# A nanobody against a bacterial 3-keto-disaccharide hydrolase domain

The surface covered by this nanobody combined a short helix, neighbouring strands and several loops of the target, a bacterial 3-keto-disaccharide hydrolase domain-containing protein. Aromatic and methionine side chains lay there among charged and polar ones. All structures and binding outcomes described here were computed, and none was measured in an experiment.

Target sequence: MLRCLNDVINVRYALSGVVLCFAAFANAQETKPSESAESAPAVRPFIDDSAPGWRSLVEADFTKVNSADDTWTWVDGVLHCTGKPVSVMRTKEPMKNFELVVEWMHEKPAGNSGVFVWTTPESIEKLTEAGKPGLPAGVEVQILDHGFTEMMKARGQKTDWFGTNGDVFAVRVKMTPFPPLSPNGSRSFPRKHLANGHGQWNQYYIRAINGEVRLWVNGEEVSGGTAIEPSEGYLCLESEGSPIQFRKLRIRQLP

Starting nanobody: QVQLVETGGGLVQAGGSLRLSCATSGFISVAWYVGWYRQAPGKERELVASISRFGIINYADSVKGRFTISRDNAKNTISLEMNSLKPDDTAVYYCNIDLYDGDDEENWGQGTQVTVSS

Backbone model:
Amino acid sequence: MLRCLNDVINVRYALSGVVLCFAAFANAQETKPSESAESAPAVRPFIDDSAPGWRSLVEADFTKVNSADDTWTWVDGVLHCTGKPVSVMRTKEPMKNFELVVEWMHEKPAGNSGVFVWTTPESIEKLTEAGKPGLPAGVEVQILDHGFTEMMKARGQKTDWFGTNGDVFAVRVKMTPFPPLSPNGSRSFPRKHLANGHGQWNQYYIRAINGEVRLWVNGEEVSGGTAIEPSEGYLCLESEGSPIQFRKLRIRQLP
Amino acid sequence: QVQLVETGGGLVQAGGSLRLSCATSGFISVAWYVGWYRQAPGKERELVASISRFGIINYADSVKGRFTISRDNAKNTISLEMNSLKPDDTAVYYCNIDLYDGDDEENWGQGTQVTVSS
Repeated sequence: MLRCLNDVINVRYALSGVVLCFAAFANAQETKPSESAESAPAVRPFIDDSAPGWRSLVEADFTKVNSADDTWTWVDGVLHCTGKPVSVMRTKEPMKNFELVVEWMHEKPAGNSGVFVWTTPESIEKLTEAGKPGLPAGVEVQILDHGFTEMMKARGQKTDWFGTNGDVFAVRVKMTPFPPLSPNGSRSFPRKHLANGHGQWNQYYIRAINGEVRLWVNGEEVSGGTAIEPSEGYLCLESEGSPIQFRKLRIRQLP
Repeated sequence: QVQLVETGGGLVQAGGSLRLSCATSGFISVAWYVGWYRQAPGKERELVASISRFGIINYADSVKGRFTISRDNAKNTISLEMNSLKPDDTAVYYCNIDLYDGDDEENWGQGTQVTVSS
């Protein structure tokens, strides 16, 4: 439960913003990050993503699932996500074995998003038919700003079941997560917390090969899972309540 | 804004049972937490029970073993089974969901009164 700083009668505190530093951070979104090359230094990948087989994922590679017309906007090589409504943007084609590099930046504290790997076409069909917010079935590589934990604590919630940026876990699919594990064993928690805070770019490097997903955050491997079934499906980006930017989406599909 | 409607309250004798239900315009399947709260006269609102998106349940110590929270994503409803009710459980009960849709929600419904007579 959220509580505003000056919870007089007005909506606010954590609820309207954490939640809480909302007004301040709402204004941060108005300061659109400048050109990606100028606004924040990128953490350079340790992978040579210019090698043969790598390509950029561009607007034509994606389609929306239950998003609004303006949920996803491509501007000068940067993909802007409003976070509203809760929805996903999926690749048009399913994928099997691949490597992915993507940079992302939360615009606000406590921002939330994610990358789904091997999203089942059946779950996407069900979401489309329902026309309602929902998560597809697949392996989620979580993008969740560190401030989210403090926001949920302020609401009185338990926070030990998630590890923020870098969790890897199954959503209605099979996976054995890599340790360290969440208390109930369902998530691979990152071994190190290497993501920068909101307003700063971060890099994920994801390998999805033969039923194994491995995640590097800013150049260091931190989490993943194995024995994943199914080990093919759509790649998705998640709109989930908070604005986020993506850039430098590059993929290499493997036999 | 999310709409929240609680039902199922009433007057019950100590040791009795009630089942509360919550309908909401917010989709509980994408909420980080769904929960029940209560507020007795002159006291602050307190968390009674919550379920995280992936099934992690939390109960206030005062209700453990007596109350059971559940949700039905298909019906978009949240329920609270209350057994072995005590006079100290007398309060207005509220449901709430943490959708995290960019608003830090202070949005509460009218609640439903539970009165436990001795």

Numbering runs sequentially along each chain, without an antibody numbering scheme. At each step a script mutated the best design so far, called the reference, and the variant was compared with it.

## The aromatic patch and its edges

Step 1 combined Y33F, R53L and Y100I. Binder Y33 had hydrogen-bonded to target W161 and the K158 backbone, binder R53 had formed a salt bridge with target E240, and binder Y100 had lain against target residues including N112, F148 and M151. The modelled interaction became much weaker, and no reliable pose emerged. Stripping polar groups from all three positions may have been too much at once.

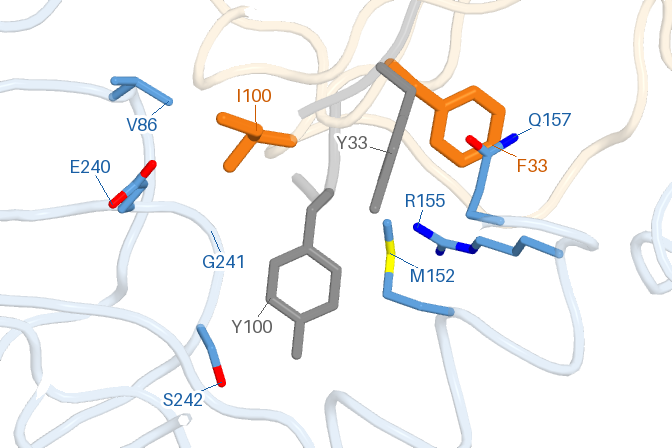
Y100I and Y33F near target M152, R155, Q157 and E240, with old side chains gray, new ones orange and target residues blue. Only one of the repeated predictions is pictured each time, with dashes for its possible hydrogen bonds; only those that persist from model to model count as bonds in the text.

Step 2 made W32D, F54M and I56F. All three original residues had touched target W161, with binder W32 also reaching target L144, F148 and F162, and binder F54 reaching target F169 and R187. The modelled interaction weakened sharply, leaving the placement uncertain. A small carboxylate would poorly replace an indole among hydrophobic groups, although W32D was not tested alone.

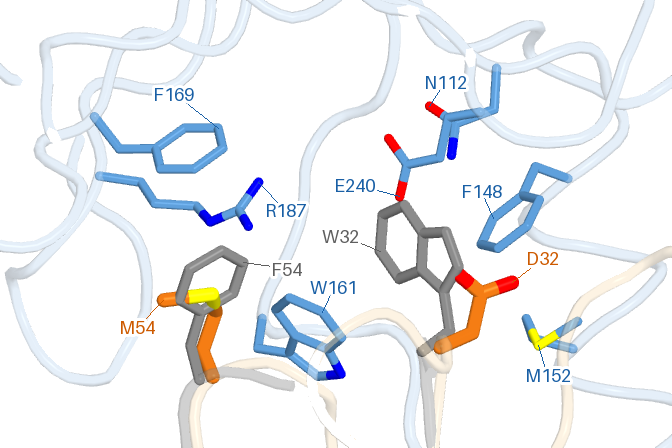
W32D and F54M, laid onto the reference pose, with target F148, W161 and F169.

In step 3, S52E changed a serine resting against target W161, while N96R and N107T changed CDR3 residues with no lasting target contact. The result was a far weaker modelled interaction and no dependable pose. A negative charge beside the target's indole may have been costly, or the other mutations may have disturbed the loop.

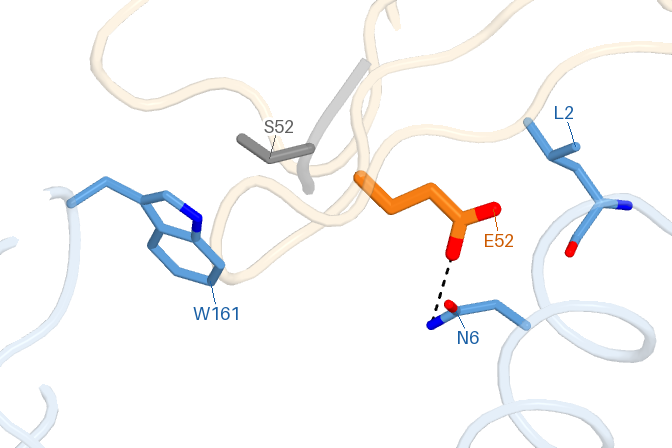
S52E with target L2, N6 and W161.

## CDR3 and the target helix

Step 4 paired V30G with D98N. Binder V30 had sat against target V86, P133 and G134, and binder D98 had made a salt bridge to target R155 and a hydrogen bond to Q157. The modelled interaction lost a great deal of strength. In a shifted pose, G30 only grazed target E240 and N98 only grazed target M152 and R155. Binder F27 also left target K132, and binder Y100 left target F148. The likely problem was that both positions gave up contacts and gained little in exchange.

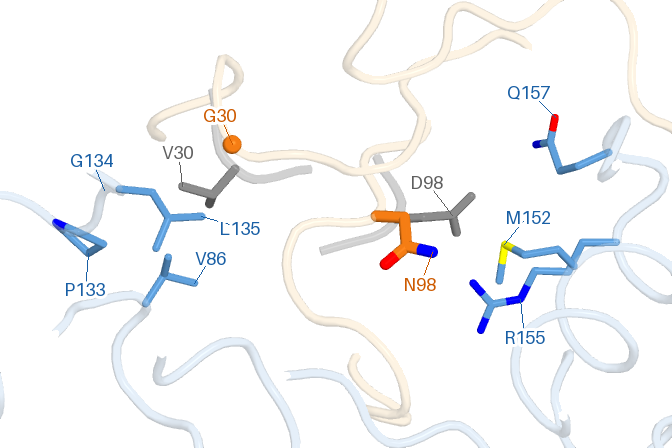
D98N and V30G with target V86, P133, R155 and Q157.

Step 5 introduced I56F, N96D and D104Y, of which only I56 had held a steady contact, with target W161. The modelled interaction got weaker. The binder moved, with F56 still against target W161, Y104 now against target R155, and D96 making no regular contact. Binder Y37 gained a hydrogen bond to the target R155 backbone. These contacts did not explain the decline.

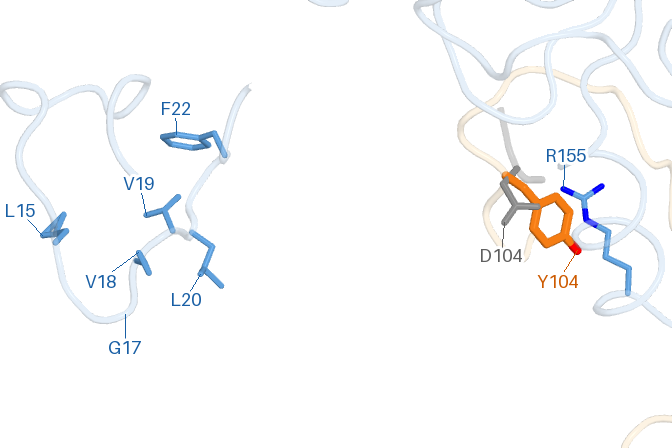
D104Y with target R155, L15, V18 and F22.

G102D and D103W made up step 6. Binder G102 had just brushed target G241, and binder D103 had no consistent partner. The strength of the modelled interaction was essentially unchanged, so the reference stayed. The pose shifted, D102 made no steady contact and W103 settled against target R155, an added contact that brought the pair no net benefit.

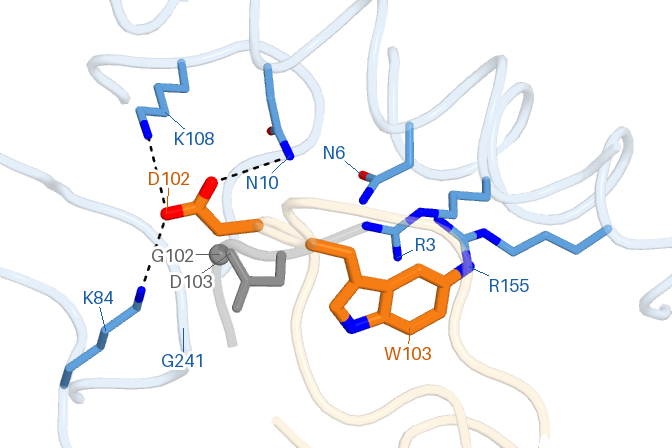
D103W and G102D with target K84, K108, R155 and G241.

## Around target F148 and W161

Step 7 brought together F27L, W32H and I56Y. Binder F27 had covered target K132 and P133, binder W32 had occupied the patch around target F148, and binder I56 had touched target W161. A large weakening of the modelled interaction followed, with no trustworthy pose. Histidine is smaller and more polar than tryptophan and may have filled the patch poorly, but the companion mutations could also have contributed.

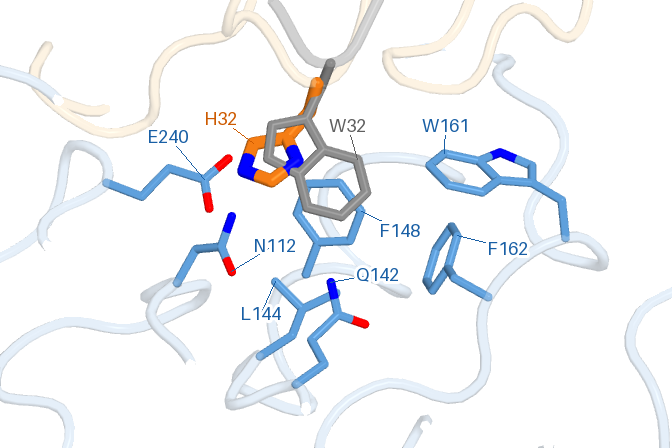
W32H with target N112, L144, F148, W161 and F162.

Step 8 tried Y100D and E106N. Besides its packing, binder Y100 had hydrogen-bonded to the backbone of target A110 and G111, whereas binder E106 had no steady contact. The modelled interaction held about level, and neither mutation was kept. D100 hydrogen-bonded to target N112 and still touched F148, while N106 stayed free. New hydrogen bonds from binder W32 to target E240 and from binder Y37 to the target R155 backbone may have compensated for the missing ring.

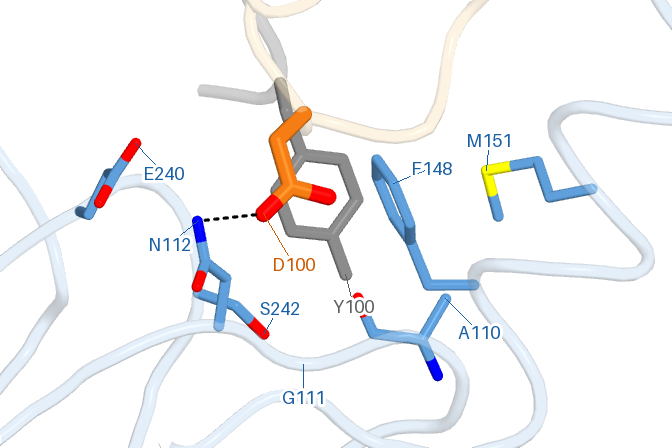
Y100D with target A110, G111, N112 and F148.

Step 9 combined S52Y, at the serine beside target W161, with D104L, at an aspartate without a regular partner. The modelled interaction got stronger, and this variant became the reference. In an adjusted pose, Y52 lay against target M152, Q157, K158 and W161, hydrogen-bonding to Q157 and the K158 backbone. L104 touched target M151 and bonded through its backbone to R155.

Binder Y33 gave up target W161 and the K158 backbone for a hydrogen bond to R155. In the binder's framework, Y37 bonded to the target R155 backbone and L47 met target Q157. Tyrosine probably suited this mixed surface by offering both a ring and a hydroxyl, and leucine suited a methionine neighbour, but their contributions were not separated.

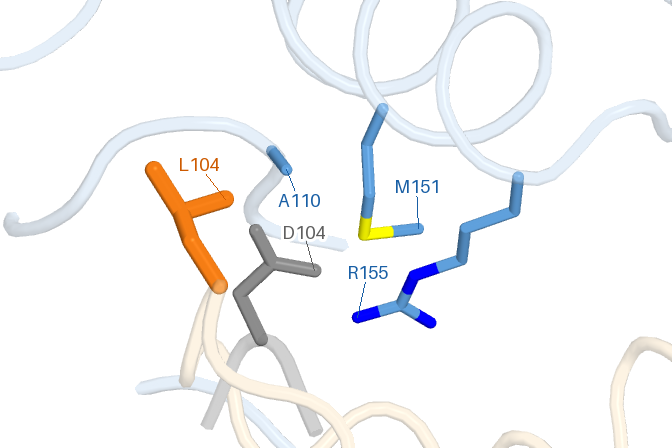
D104L with target A110, M151 and R155, the old binder laid onto the new pose.

## Target M151, R155 and the adjoining loop

Step 10 made D101Y and L104V in the new reference, where binder D101 touched target K84 and binder L104 met target M151 and R155. The modelled interaction was far weaker, and the binder could not be placed with confidence. Replacing an acid beside a lysine with a bulky ring may have hurt, as may the shorter reach of valine.

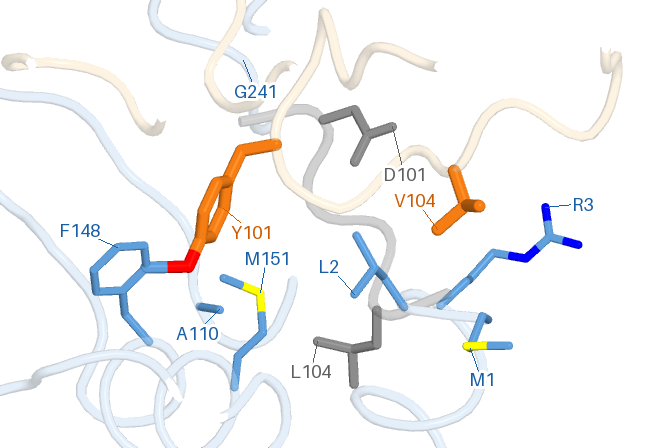
D101Y and L104V with target A110, F148, M151 and G241.

In step 11, I56D replaced a residue touching target W161, and D98S replaced the salt-bridge partner of target R155. This weakened the modelled interaction. The pose moved, D56 hydrogen-bonded to target N184 instead, and S98 scarcely reached target R155. The new polar contact apparently could not make up for the reduced hold on the tryptophan and arginine.

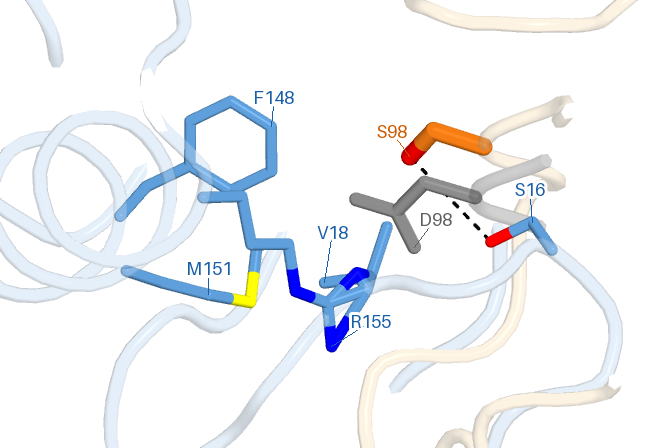
D98S with target F148, M151 and R155.

Step 12 combined D98L, L104T and E105R. All three binder positions bordered target R155: D98 through its salt bridge, L104 through its backbone while also touching target M151, and E105 only faintly. The modelled interaction strengthened, and all three mutations were carried forward. L98 rested against target R155, T104 preserved the leucine's contacts, and R105 remained marginal.

As the pose shifted, binder Y100 gained a backbone-to-backbone hydrogen bond with target G241. Binder V30 left target V86, and binder E106 lost a salt bridge it had formed with target R155. Arginine offers a hydrocarbon stem as well as a charge, so packing may have substituted for ion pairing, though no single mutation could be credited.

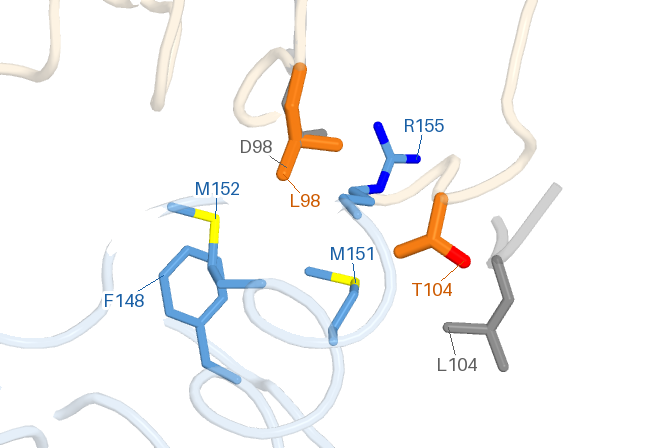
L104T and D98L with target M151, M152 and R155, the old binder laid onto the new pose.

Step 13 tested Y33H and S50R. Binder Y33 had lain across target M152, R155 and Q157 with a hydrogen bond to R155, and binder S50 had bonded to target Q157. The modelled interaction fell off steeply, without a credible pose. Arginine may have been too large for the serine's space and unwelcome near target R155 and K158, while histidine would lack tyrosine's reach.

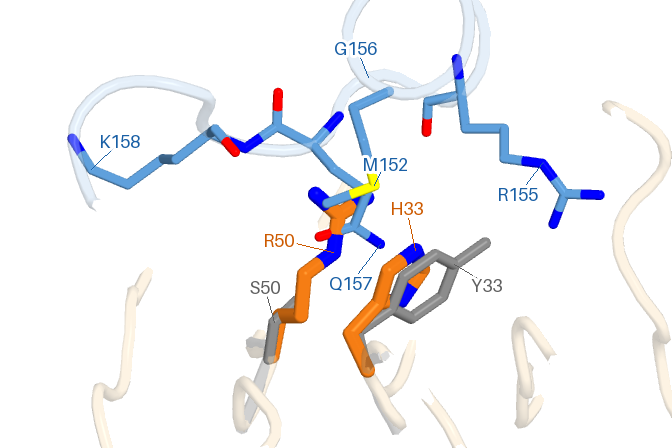
Y33H and S50R, laid onto the reference pose, with target M152, R155, Q157 and K158.

## From target P133 across to G241

Step 14 applied S29R and V30P to CDR1, where S29 had skimmed target P133 and V30 had pressed against it. The modelled interaction became much weaker, and no pose was well supported. Proline may have distorted the loop, or arginine may have been poorly accommodated near target K132.

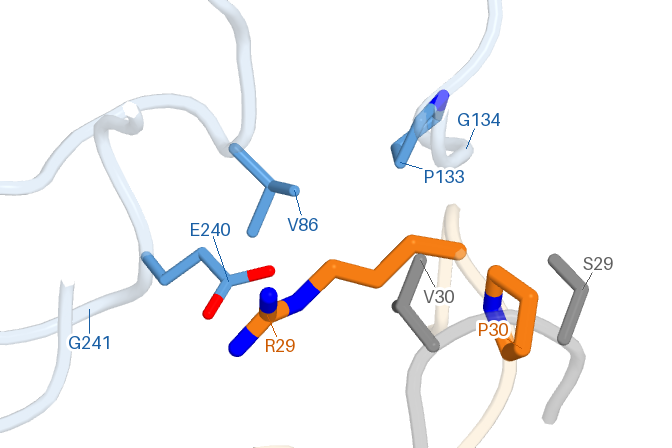
V30P and S29R, laid onto the reference pose, with target V86, P133 and G134.

Step 15 paired F27I with L98D, changing binder residues that touched target P133 and R155 respectively. The outcome was a much weaker modelled interaction with an unresolved pose. Aspartate had served at position 98 in earlier references, so either it no longer suited the altered CDR3 or the loss of the ring against proline mattered.

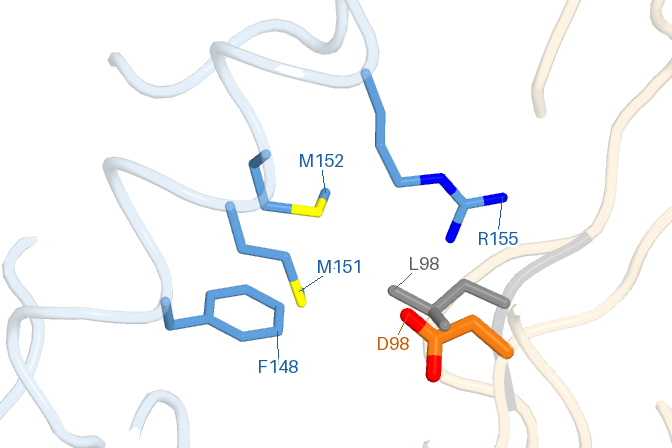
L98D with target F148, M151, M152 and R155.

Step 16 made W32L and I56W. Binder W32 had spanned target N112, L144, F148 and W161, and binder I56 had adjoined that same W161. The modelled interaction weakened greatly. In the displaced pose, L32 retained only target F148, while W56 touched target W161 and N184 and binder Y100 leaned on target G241. Binder Y33 lost its hydrogen bond to target R155, and binder Y52 lost its hold on target K158. Leucine seemed too small for the patch, and extra bulk at position 56 did not compensate.

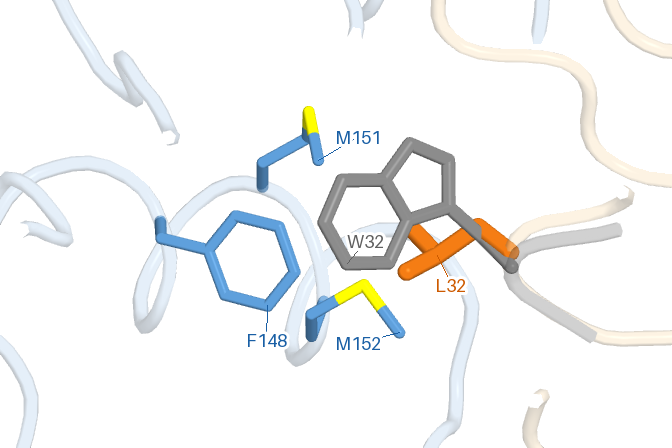
W32L with target F148, M151 and M152, the old binder laid onto the new pose.

Step 17 combined S29I, at the serine skimming target P133, with G102Y, at a glycine whose backbone bonded to that of target G241. The modelled interaction was far weaker, and no convincing placement was found. The close backbone approach may have left little room for a ring, although S29I could share responsibility.

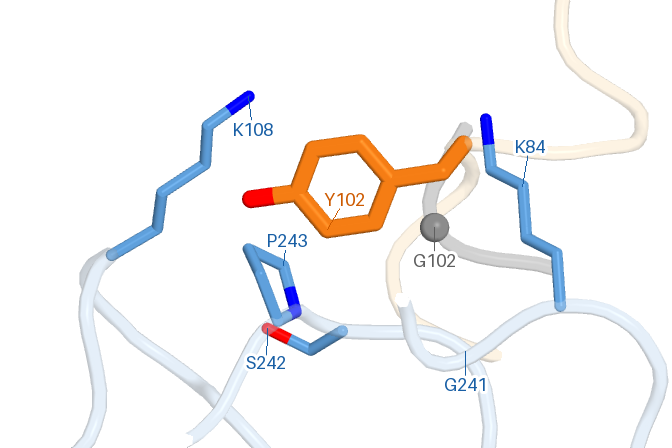
G102Y with target K84, G241, S242 and P243.

## The interface as a whole

The best design was the reference from step 12, carrying S52Y, D98L, D104T and E105R relative to the start. Its modelled interaction was far stronger than the starting nanobody's, and its interface was predicted with confidence.

Final nanobody: QVQLVETGGGLVQAGGSLRLSCATSGFISVAWYVGWYRQAPGKERELVASIYRFGIINYADSVKGRFTISRDNAKNTISLEMNSLKPDDTAVYYCNILLYDGDTRENWGQGTQVTVSS

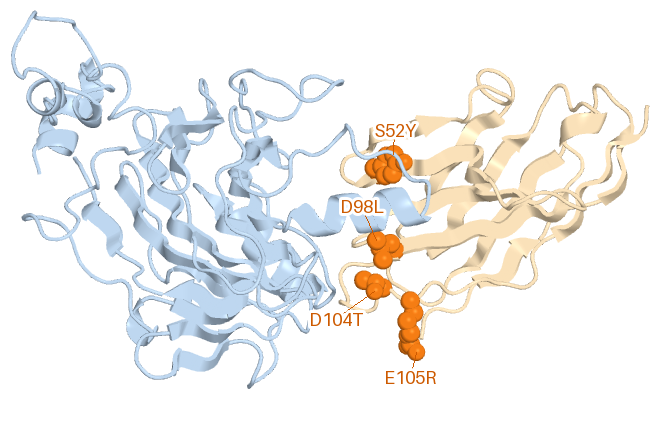
The whole final complex, with the target pale blue, the binder pale orange and side chains that differ from the start as orange spheres.

The predictions favored an aromatic centre: binder W32 across target L144, F148 and W161, binder F54 against target L135, F169 and V171, and tyrosines at binder positions 33 and 52 to pack and hydrogen-bond along target M152 to K158. Binder Y37 and S50 supplied hydroxyls for target Q157, and binder R53 paired with target E240.

Along the helix, the favored design placed leucine at binder position 98 against target R155, with threonine at 104 beside target M151, where leucine had made the same contacts. At the edges, it kept binder F27 and V30 on target P133 and brought the backbones of binder Y100 and G102 to target G241.

The predictions disfavored variants that shrank binder W32, replaced I56, altered the CDR1 residues facing target P133, or put charged side chains at binder positions 50 or 52. Adding aromatic rings against target R155 brought no predicted gain either. Because every step changed several residues, these preferences applied to combinations and remained uncertain for any single mutation.